# Tracing side-chain replacements in a nanobody against an actinomycete protein

The target is the pyridoxamine 5'-phosphate oxidase putative domain-containing protein from Actinomycetes.

Target sequence: MNNEDSPINAVEEDTCWGYLDTAPVGRLATSVDDQPEIFPVNYVVDGPSVVFRTAEGSKLDEIVRNHAVAFEADGWKEEGGWSVVLRGTAEVITGTDELARCEKLPLRPWIPTAKKTWVRIEPDTITGRTFAFGPEPTS

Starting nanobody, numbered sequentially rather than by an antibody scheme: QWQLVESGGGLVQAGGSLRLSCTASGFLVEMYVMGWYRQTAGNEREWVAFILISGSKRYADSVKGRFTISRDNAKNTVYLQMNSLKPEDTAVYYCAALDLEEGKRSWGQGTPVTVSS

Predicted starting complex, target first:
Amino acid sequence: MNNEDSPINAVEEDTCWGYLDTAPVGRLATSVDDQPEIFPVNYVVDGPSVVFRTAEGSKLDEIVRNHAVAFEADGWKEEGGWSVVLRGTAEVITGTDELARCEKLPLRPWIPTAKKTWVRIEPDTITGRTFAFGPEPTS
Amino acid sequence: QWQLVESGGGLVQAGGSLRLSCTASGFLVEMYVMGWYRQTAGNEREWVAFILISGSKRYADSVKGRFTISRDNAKNTVYLQMNSLKPEDTAVYYCAALDLEEGKRSWGQGTPVTVSS
Repeated sequence: MNNEDSPINAVEEDTCWGYLDTAPVGRLATSVDDQPEIFPVNYVVDGPSVVFRTAEGSKLDEIVRNHAVAFEADGWKEEGGWSVVLRGTAEVITGTDELARCEKLPLRPWIPTAKKTWVRIEPDTITGRTFAFGPEPTS
Repeated sequence: QWQLVESGGGLVQAGGSLRLSCTASGFLVEMYVMGWYRQTAGNEREWVAFILISGSKRYADSVKGRFTISRDNAKNTVYLQMNSLKPEDTAVYYCAALDLEEGKRSWGQGTPVTVSS
């Protein structure tokens, strides 16, 4: 149980998904053969998961095939912000019915490139924090 | 100013169904994360189901396949359809609106649900 008056608070799962639902871009972290990489991805929440597209045959396409990943998104304002980390398994979507449904998702294109591979991050854990900004405490 | 009014709770036999309603005033339900929570004596409230602003829905593992959350924006109301009820579903059920910008929930007063065996 968090202290609700603290400048940093852990938040519940519903709040985590709520925050992810508000942001269009996150960061996918991968580690293959102890080689960490971070990729910005334009994503959508398709409850209860994160879905994005990537270029067919890209380095990211190769890395995400059935691998453990982390995903992070955040948002900031003058008075505070939030950060959410999701850990799970990235899987390329290959089923015809699932692909058809993905094509209807409201994925907002961020970068205008041809991206044809759909990837789903199946969540294992999701955690989040909020931050409140303010003057430093004085004595 | 913000109010959430739950209704539809009561006593039901195991295997039965109930439909909870949560009518909001002072804000529009489509503009917030809306959820249903439950609390048993001596325990903290736990989320049961929630519906995101986008309409995406999520359920606790203990209720998947049995409970359905929905939103009727015209009536400013959120529902929880509870099917195949079990004695362990006995709790006080609360509706909540989560204001992501302020990071806090507004709660209803709760509606008791008792599932008898």

All structures and binding outcomes here are computed predictions, untested by experiment.

## 1. E102R

Computed against the starting design, E102R is positive for binding and becomes the running best. Neither glutamate nor arginine at this CDR3 position holds a lasting contact with the target, so the contacts leave the gain unexplained. The charge reversal might suit the generally acidic site from a distance.

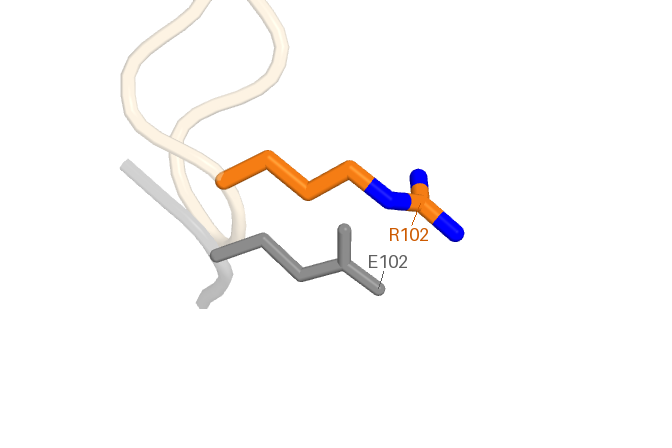
E102R, with the old side chain gray and the new one orange; target residues, blue in close-ups, are too distant to appear here. These views use one predicted model apiece and draw its polar contacts as dashes; a bond that most other predictions lack is treated as absent in the text.

## 2. L52P

It would seem that L52P leaves predicted affinity far lower. This CDR2 leucine rests against the target's helical W17 and D21, and with proline the nanobody has no reliable placement. Proline offers less reach and constrains the backbone, either of which could matter.

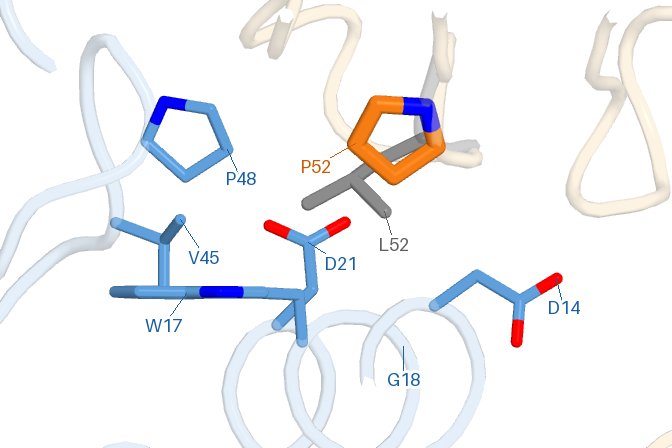
L52P laid onto the earlier design's pose, near target W17 and D21.

## 3. L52R

With L52R, the nanobody is expected to bind much less avidly. The leucine's fit against target W17 and D21 gives way to an uncertain binding mode. Arginine could in principle pair with D21, but its long, charged side chain appears a poor substitute for compact nonpolar packing.

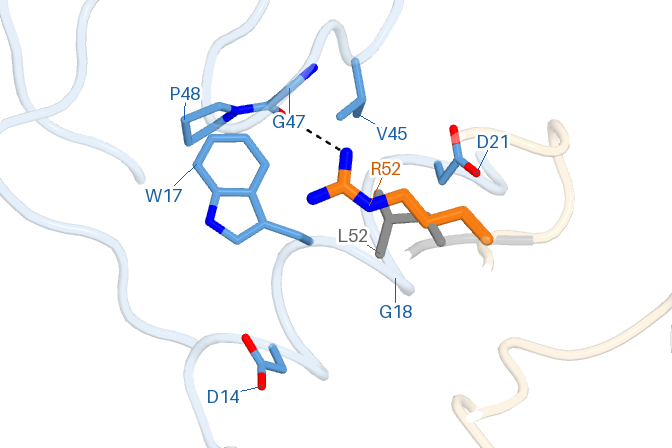
L52R among target residues including D14, W17 and D21.

## 4. L52H

For predicted binding, L52H is very harmful, and no convincing complex emerges. Histidine is closer to leucine in size, but its flat, polar ring probably cannot reproduce the branched side chain's fit against target W17 and D21.

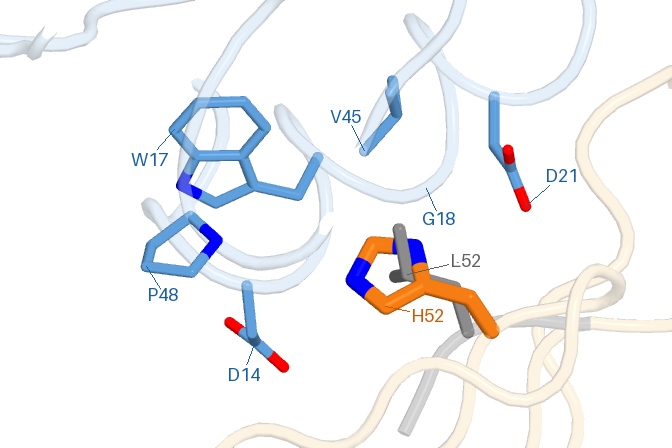
L52H beside target W17, G18 and D21.

## 5. S54Y

S54Y, when placed in the running best, shifts modelled binding very unfavorably. This CDR2 serine hydrogen-bonds to target D21 through both backbone and side chain, whereas the variant cannot be positioned with confidence. Tyrosine keeps a hydroxyl, but presumably holds it too far out for that close geometry.

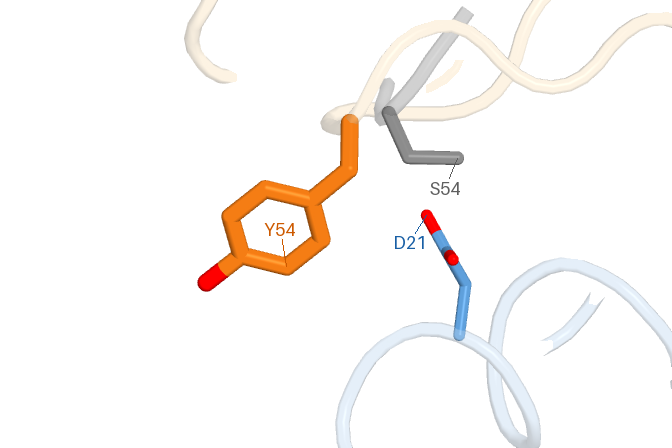
S54Y with target D21.

## 6. L52Y

Compared with the running best, L52Y computes as strongly negative for binding. The leucine's contacts with target W17 and D21 are replaced by no dependable arrangement. Taken with proline, arginine and histidine, tyrosine suggests that the position depends on leucine's aliphatic shape.

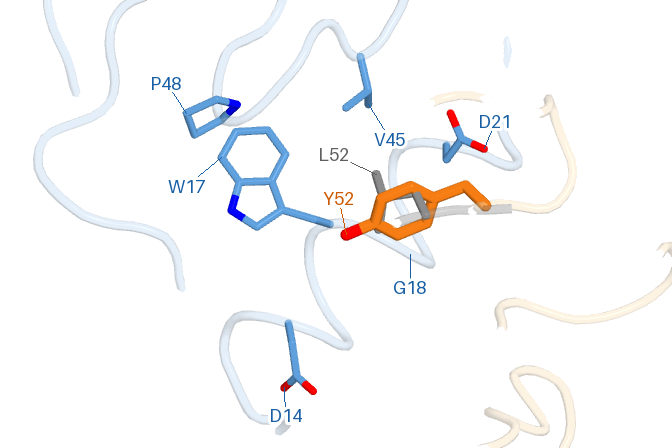
L52Y near target W17, D21 and V45.

## 7. G103I

G103I would seem to leave predicted affinity higher, and it joins E102R in the running best. Glycine at this CDR3 position makes no persistent contact, while isoleucine reaches T130 on a target strand. The added packing plausibly explains the gain, though a less flexible loop may also contribute.

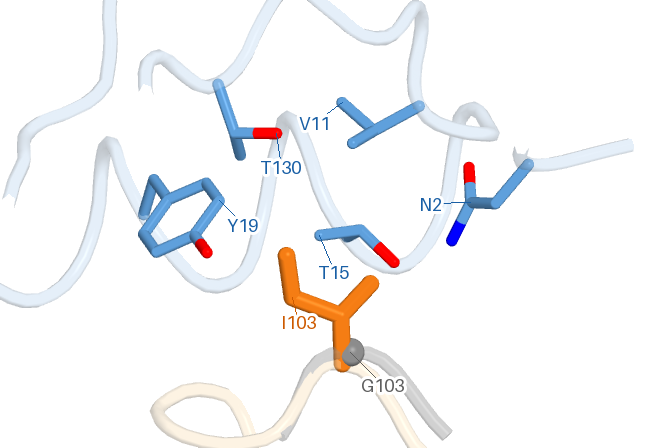
G103I with target T130 and nearby V11, T15 and Y19.

## 8. K57T

With K57T, the nanobody may well bind less avidly, according to the prediction. Both side chains at this CDR2 position only graze the target's loop residues G47 and P48, so direct contacts do not explain the decline. Losing positive charge near an acidic surface is one possibility.

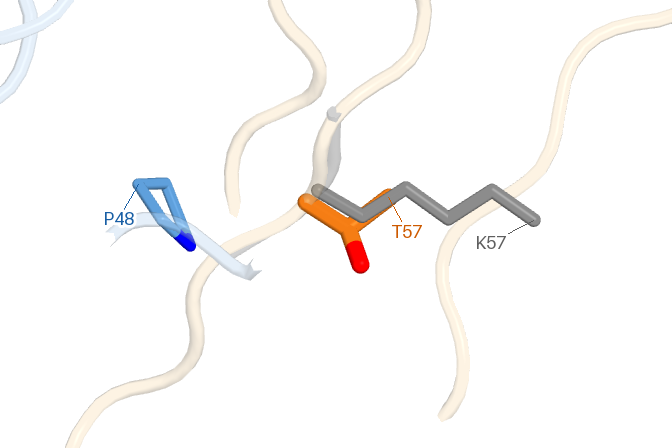
K57T beside target P48.

## 9. S56Y

For binding to the target, S56Y is predicted to be very damaging. The CDR2 serine hydrogen-bonds to the backbone of target V45 and G47; tyrosine instead lies against V45, D46 and G47. Ring packing apparently cannot make up for a small hydroxyl bonded to the main chain.

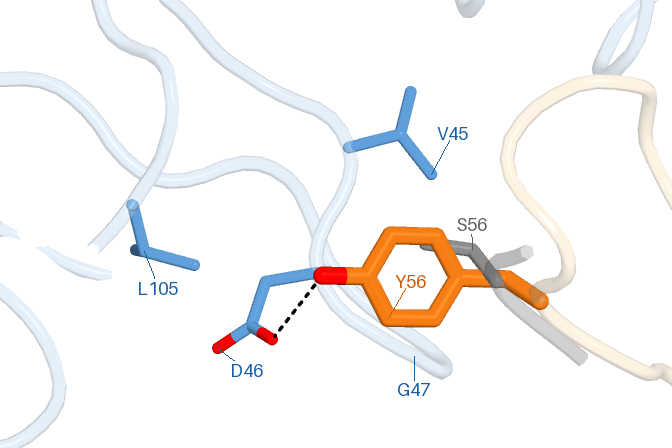
S56Y with target V45, D46 and G47.

## 10. V33K

Placed in the running best, V33K shifts computed binding sharply for the worse. This CDR1 valine only brushes target D14 and G18, yet with lysine the complex becomes poorly defined. There may be too little room against the helix for a long, charged side chain, even with an aspartate nearby.

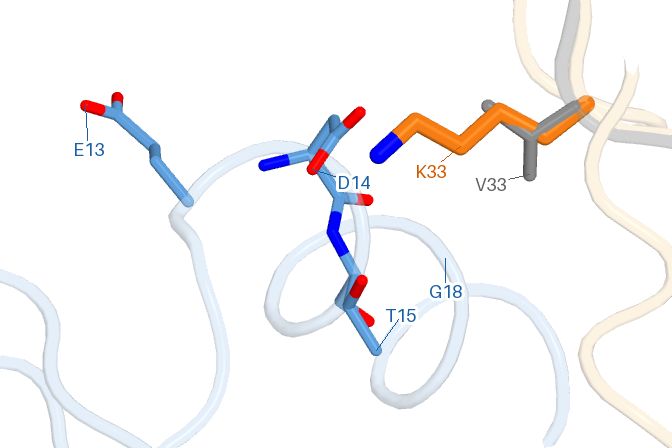
V33K overlaid on the earlier design's pose, near target D14, T15 and G18.

## 11. L98S

Computed against the running best, L98S is negative for binding. The CDR3 leucine covers target D14 and T15, and serine exchanges that packing for a hydrogen bond to D14. The bond, which must compete with water, is probably worth less than the surface leucine buries.

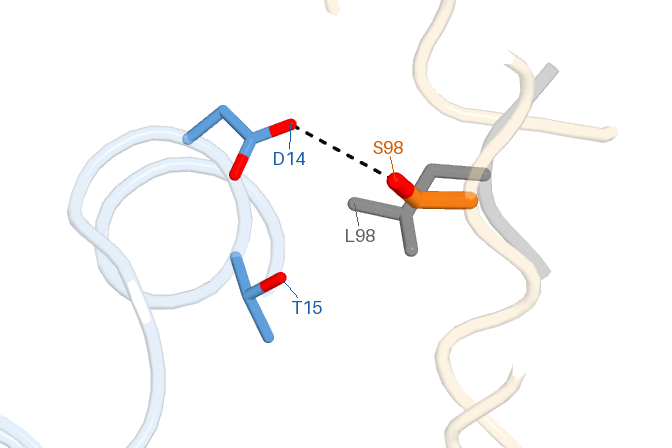
L98S beside target D14 and T15.

## 12. R105N

It appears that R105N leaves modelled affinity much lower. The CDR3 arginine forms a salt bridge with target D14, and the variant has no trustworthy docking arrangement. Asparagine is shorter and neutral, so loss of that charge pair is the likely cause.

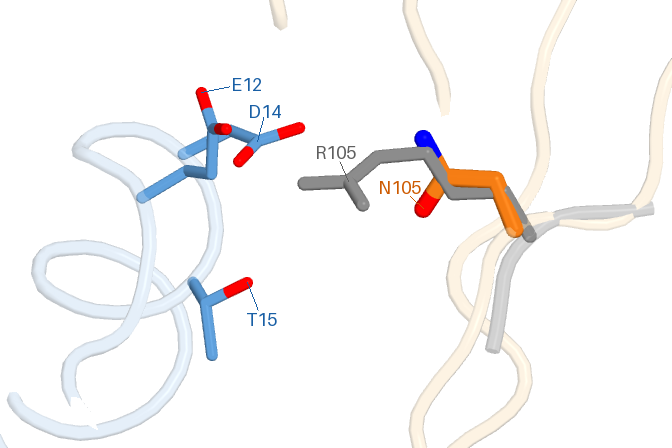
R105N laid onto the earlier design's pose, with target E12, D14 and T15.

## 13. I53N

With I53N, the nanobody is predicted to hold the target less avidly. Isoleucine and asparagine alike make only marginal contact with target D21, which offers no explanation. The isoleucine might help shape CDR2 between the binder's L52 and S54.

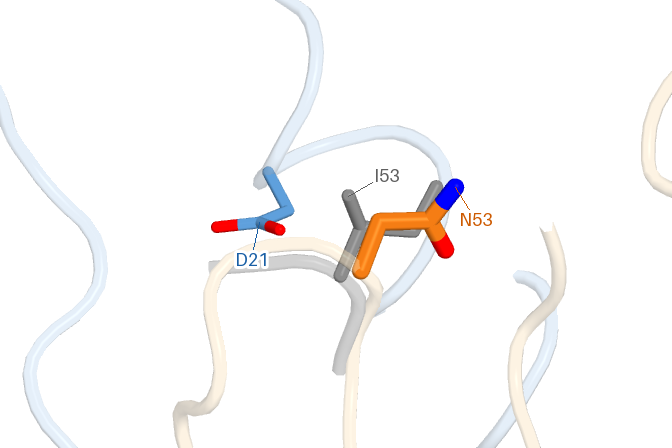
I53N near target D21.

## 14. L100P

For modelled binding, L100P is severely harmful. This CDR3 leucine nestles against target T15, G18 and Y19, and its backbone hydrogen-bonds to Y19. With proline the binding mode is unresolved, perhaps because the ring both removes packing and distorts the loop.

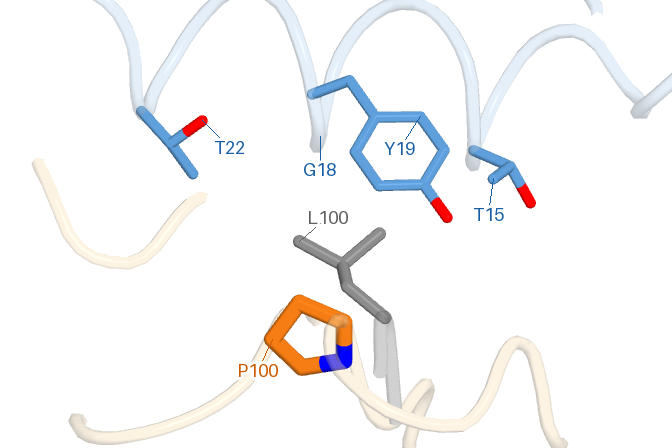
L100P superposed on the earlier design's pose, with target T15, G18, Y19 and T22.

## 15. L98K

L98K, introduced into the running best, shifts predicted binding unfavorably. Lysine keeps the packing against target T15 and adds a hydrogen bond to it, but loses leucine's contact with D14. The binder's R105 also gains a salt bridge to target E12. As with serine, new polar contacts seem not to repay the lost leucine.

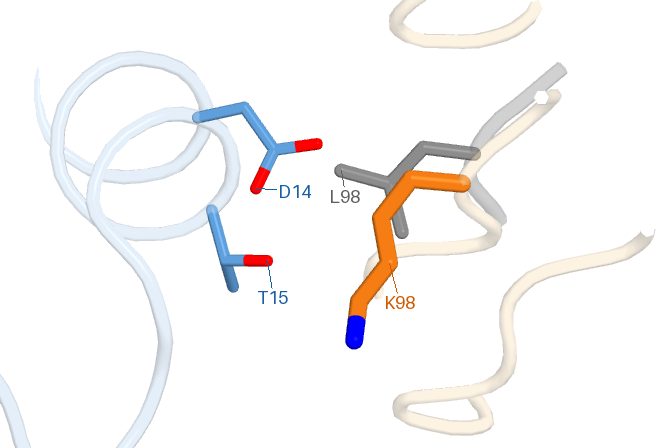
L98K with target D14 and T15.

## 16. L100S

Against the running best, L100S computes as strongly negative for binding. Leucine's contacts with target T15, G18 and Y19 give way to an uncertain placement. Serine lacks proline's backbone restrictions, so the two variants together point to the hydrophobic side chain itself as important.

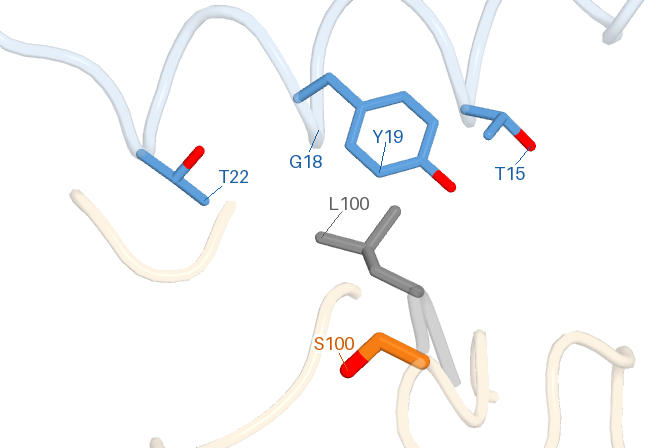
L100S laid onto the earlier design's pose, near target T15, G18 and Y19.

## 17. R58N

It would seem that R58N leaves predicted affinity higher, and it is carried into the running best. The CDR2 arginine forms a salt bridge with target E13, leans on W17 and P48, and hydrogen-bonds to the P48 backbone. Asparagine keeps only the P48 packing, so the contacts do not account for the gain. Confining and desolvating the arginine may cost more than its interactions return.

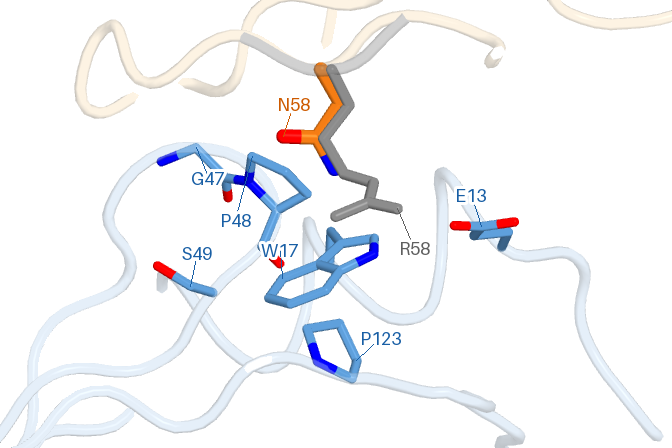
R58N among target residues including E13, W17 and P48.

## 18. L98K

With L98K, now alongside the binder's N58, the nanobody is expected to bind less avidly than the running best. Leucine contacts target D14 and T15, whereas lysine only lies against T15, this time without a hydrogen bond. The lost D14 packing is common to both backgrounds and may explain the decline.

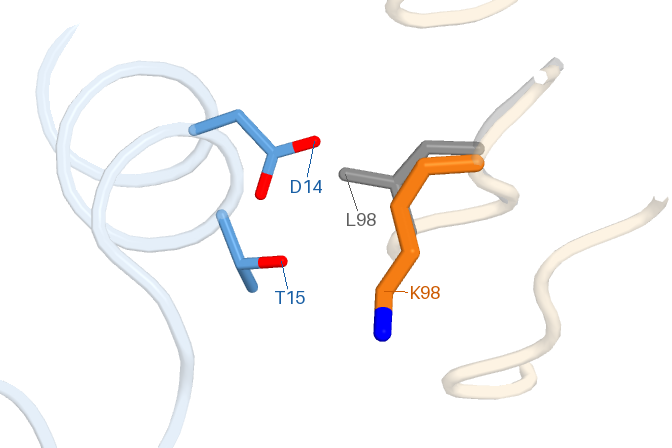
L98K beside target D14 and T15.

## What this target wants from a binder

The overall best design carries E102R, G103I and R58N. It is predicted to bind far better than the start, with a confidently modelled interface.

Final sequence: QWQLVESGGGLVQAGGSLRLSCTASGFLVEMYVMGWYRQTAGNEREWVAFILISGSKNYADSVKGRFTISRDNAKNTVYLQMNSLKPEDTAVYYCAALDLERIKRSWGQGTPVTVSS

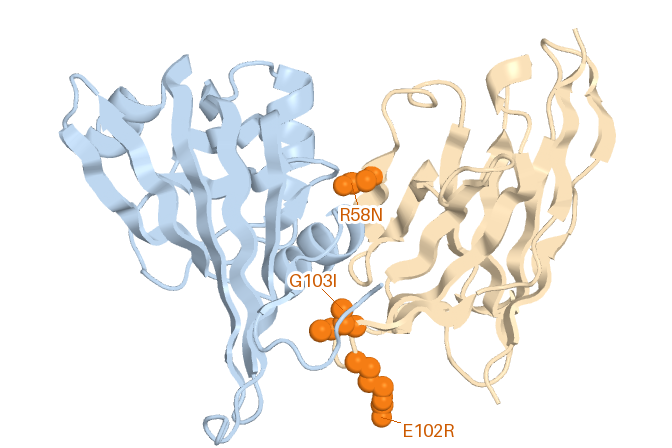
The whole final complex, with the target pale blue, the binder pale orange and the side chains changed by R58N, E102R and G103I as orange spheres.

The predictions favor a close aliphatic fit along the target's helix: binder L52 against W17 and D21, L100 against T15, G18 and Y19, and, less critically, L98 against D14 and T15. Around these they favor the binder's R105 paired with target D14, and small hydroxyl side chains at 54 and 56 bonded to target D21 and the G47 backbone, respectively. Binder Y37, W47, F50 and E101 also contact the target, but their preferences are untested.

At the edges, the predictions favor isoleucine at binder position 103, reaching target T130, asparagine over arginine at 58, and arginine over glutamate at 102. They disfavor exchanging the interface leucines for polar residues or proline, enlarging the interface serines to tyrosine, and giving up the R105 salt bridge. Light contact does not make a position free to change, as binder V33, I53 and K57 show, and an extra hydrogen bond or salt bridge does not by itself mean better predicted binding.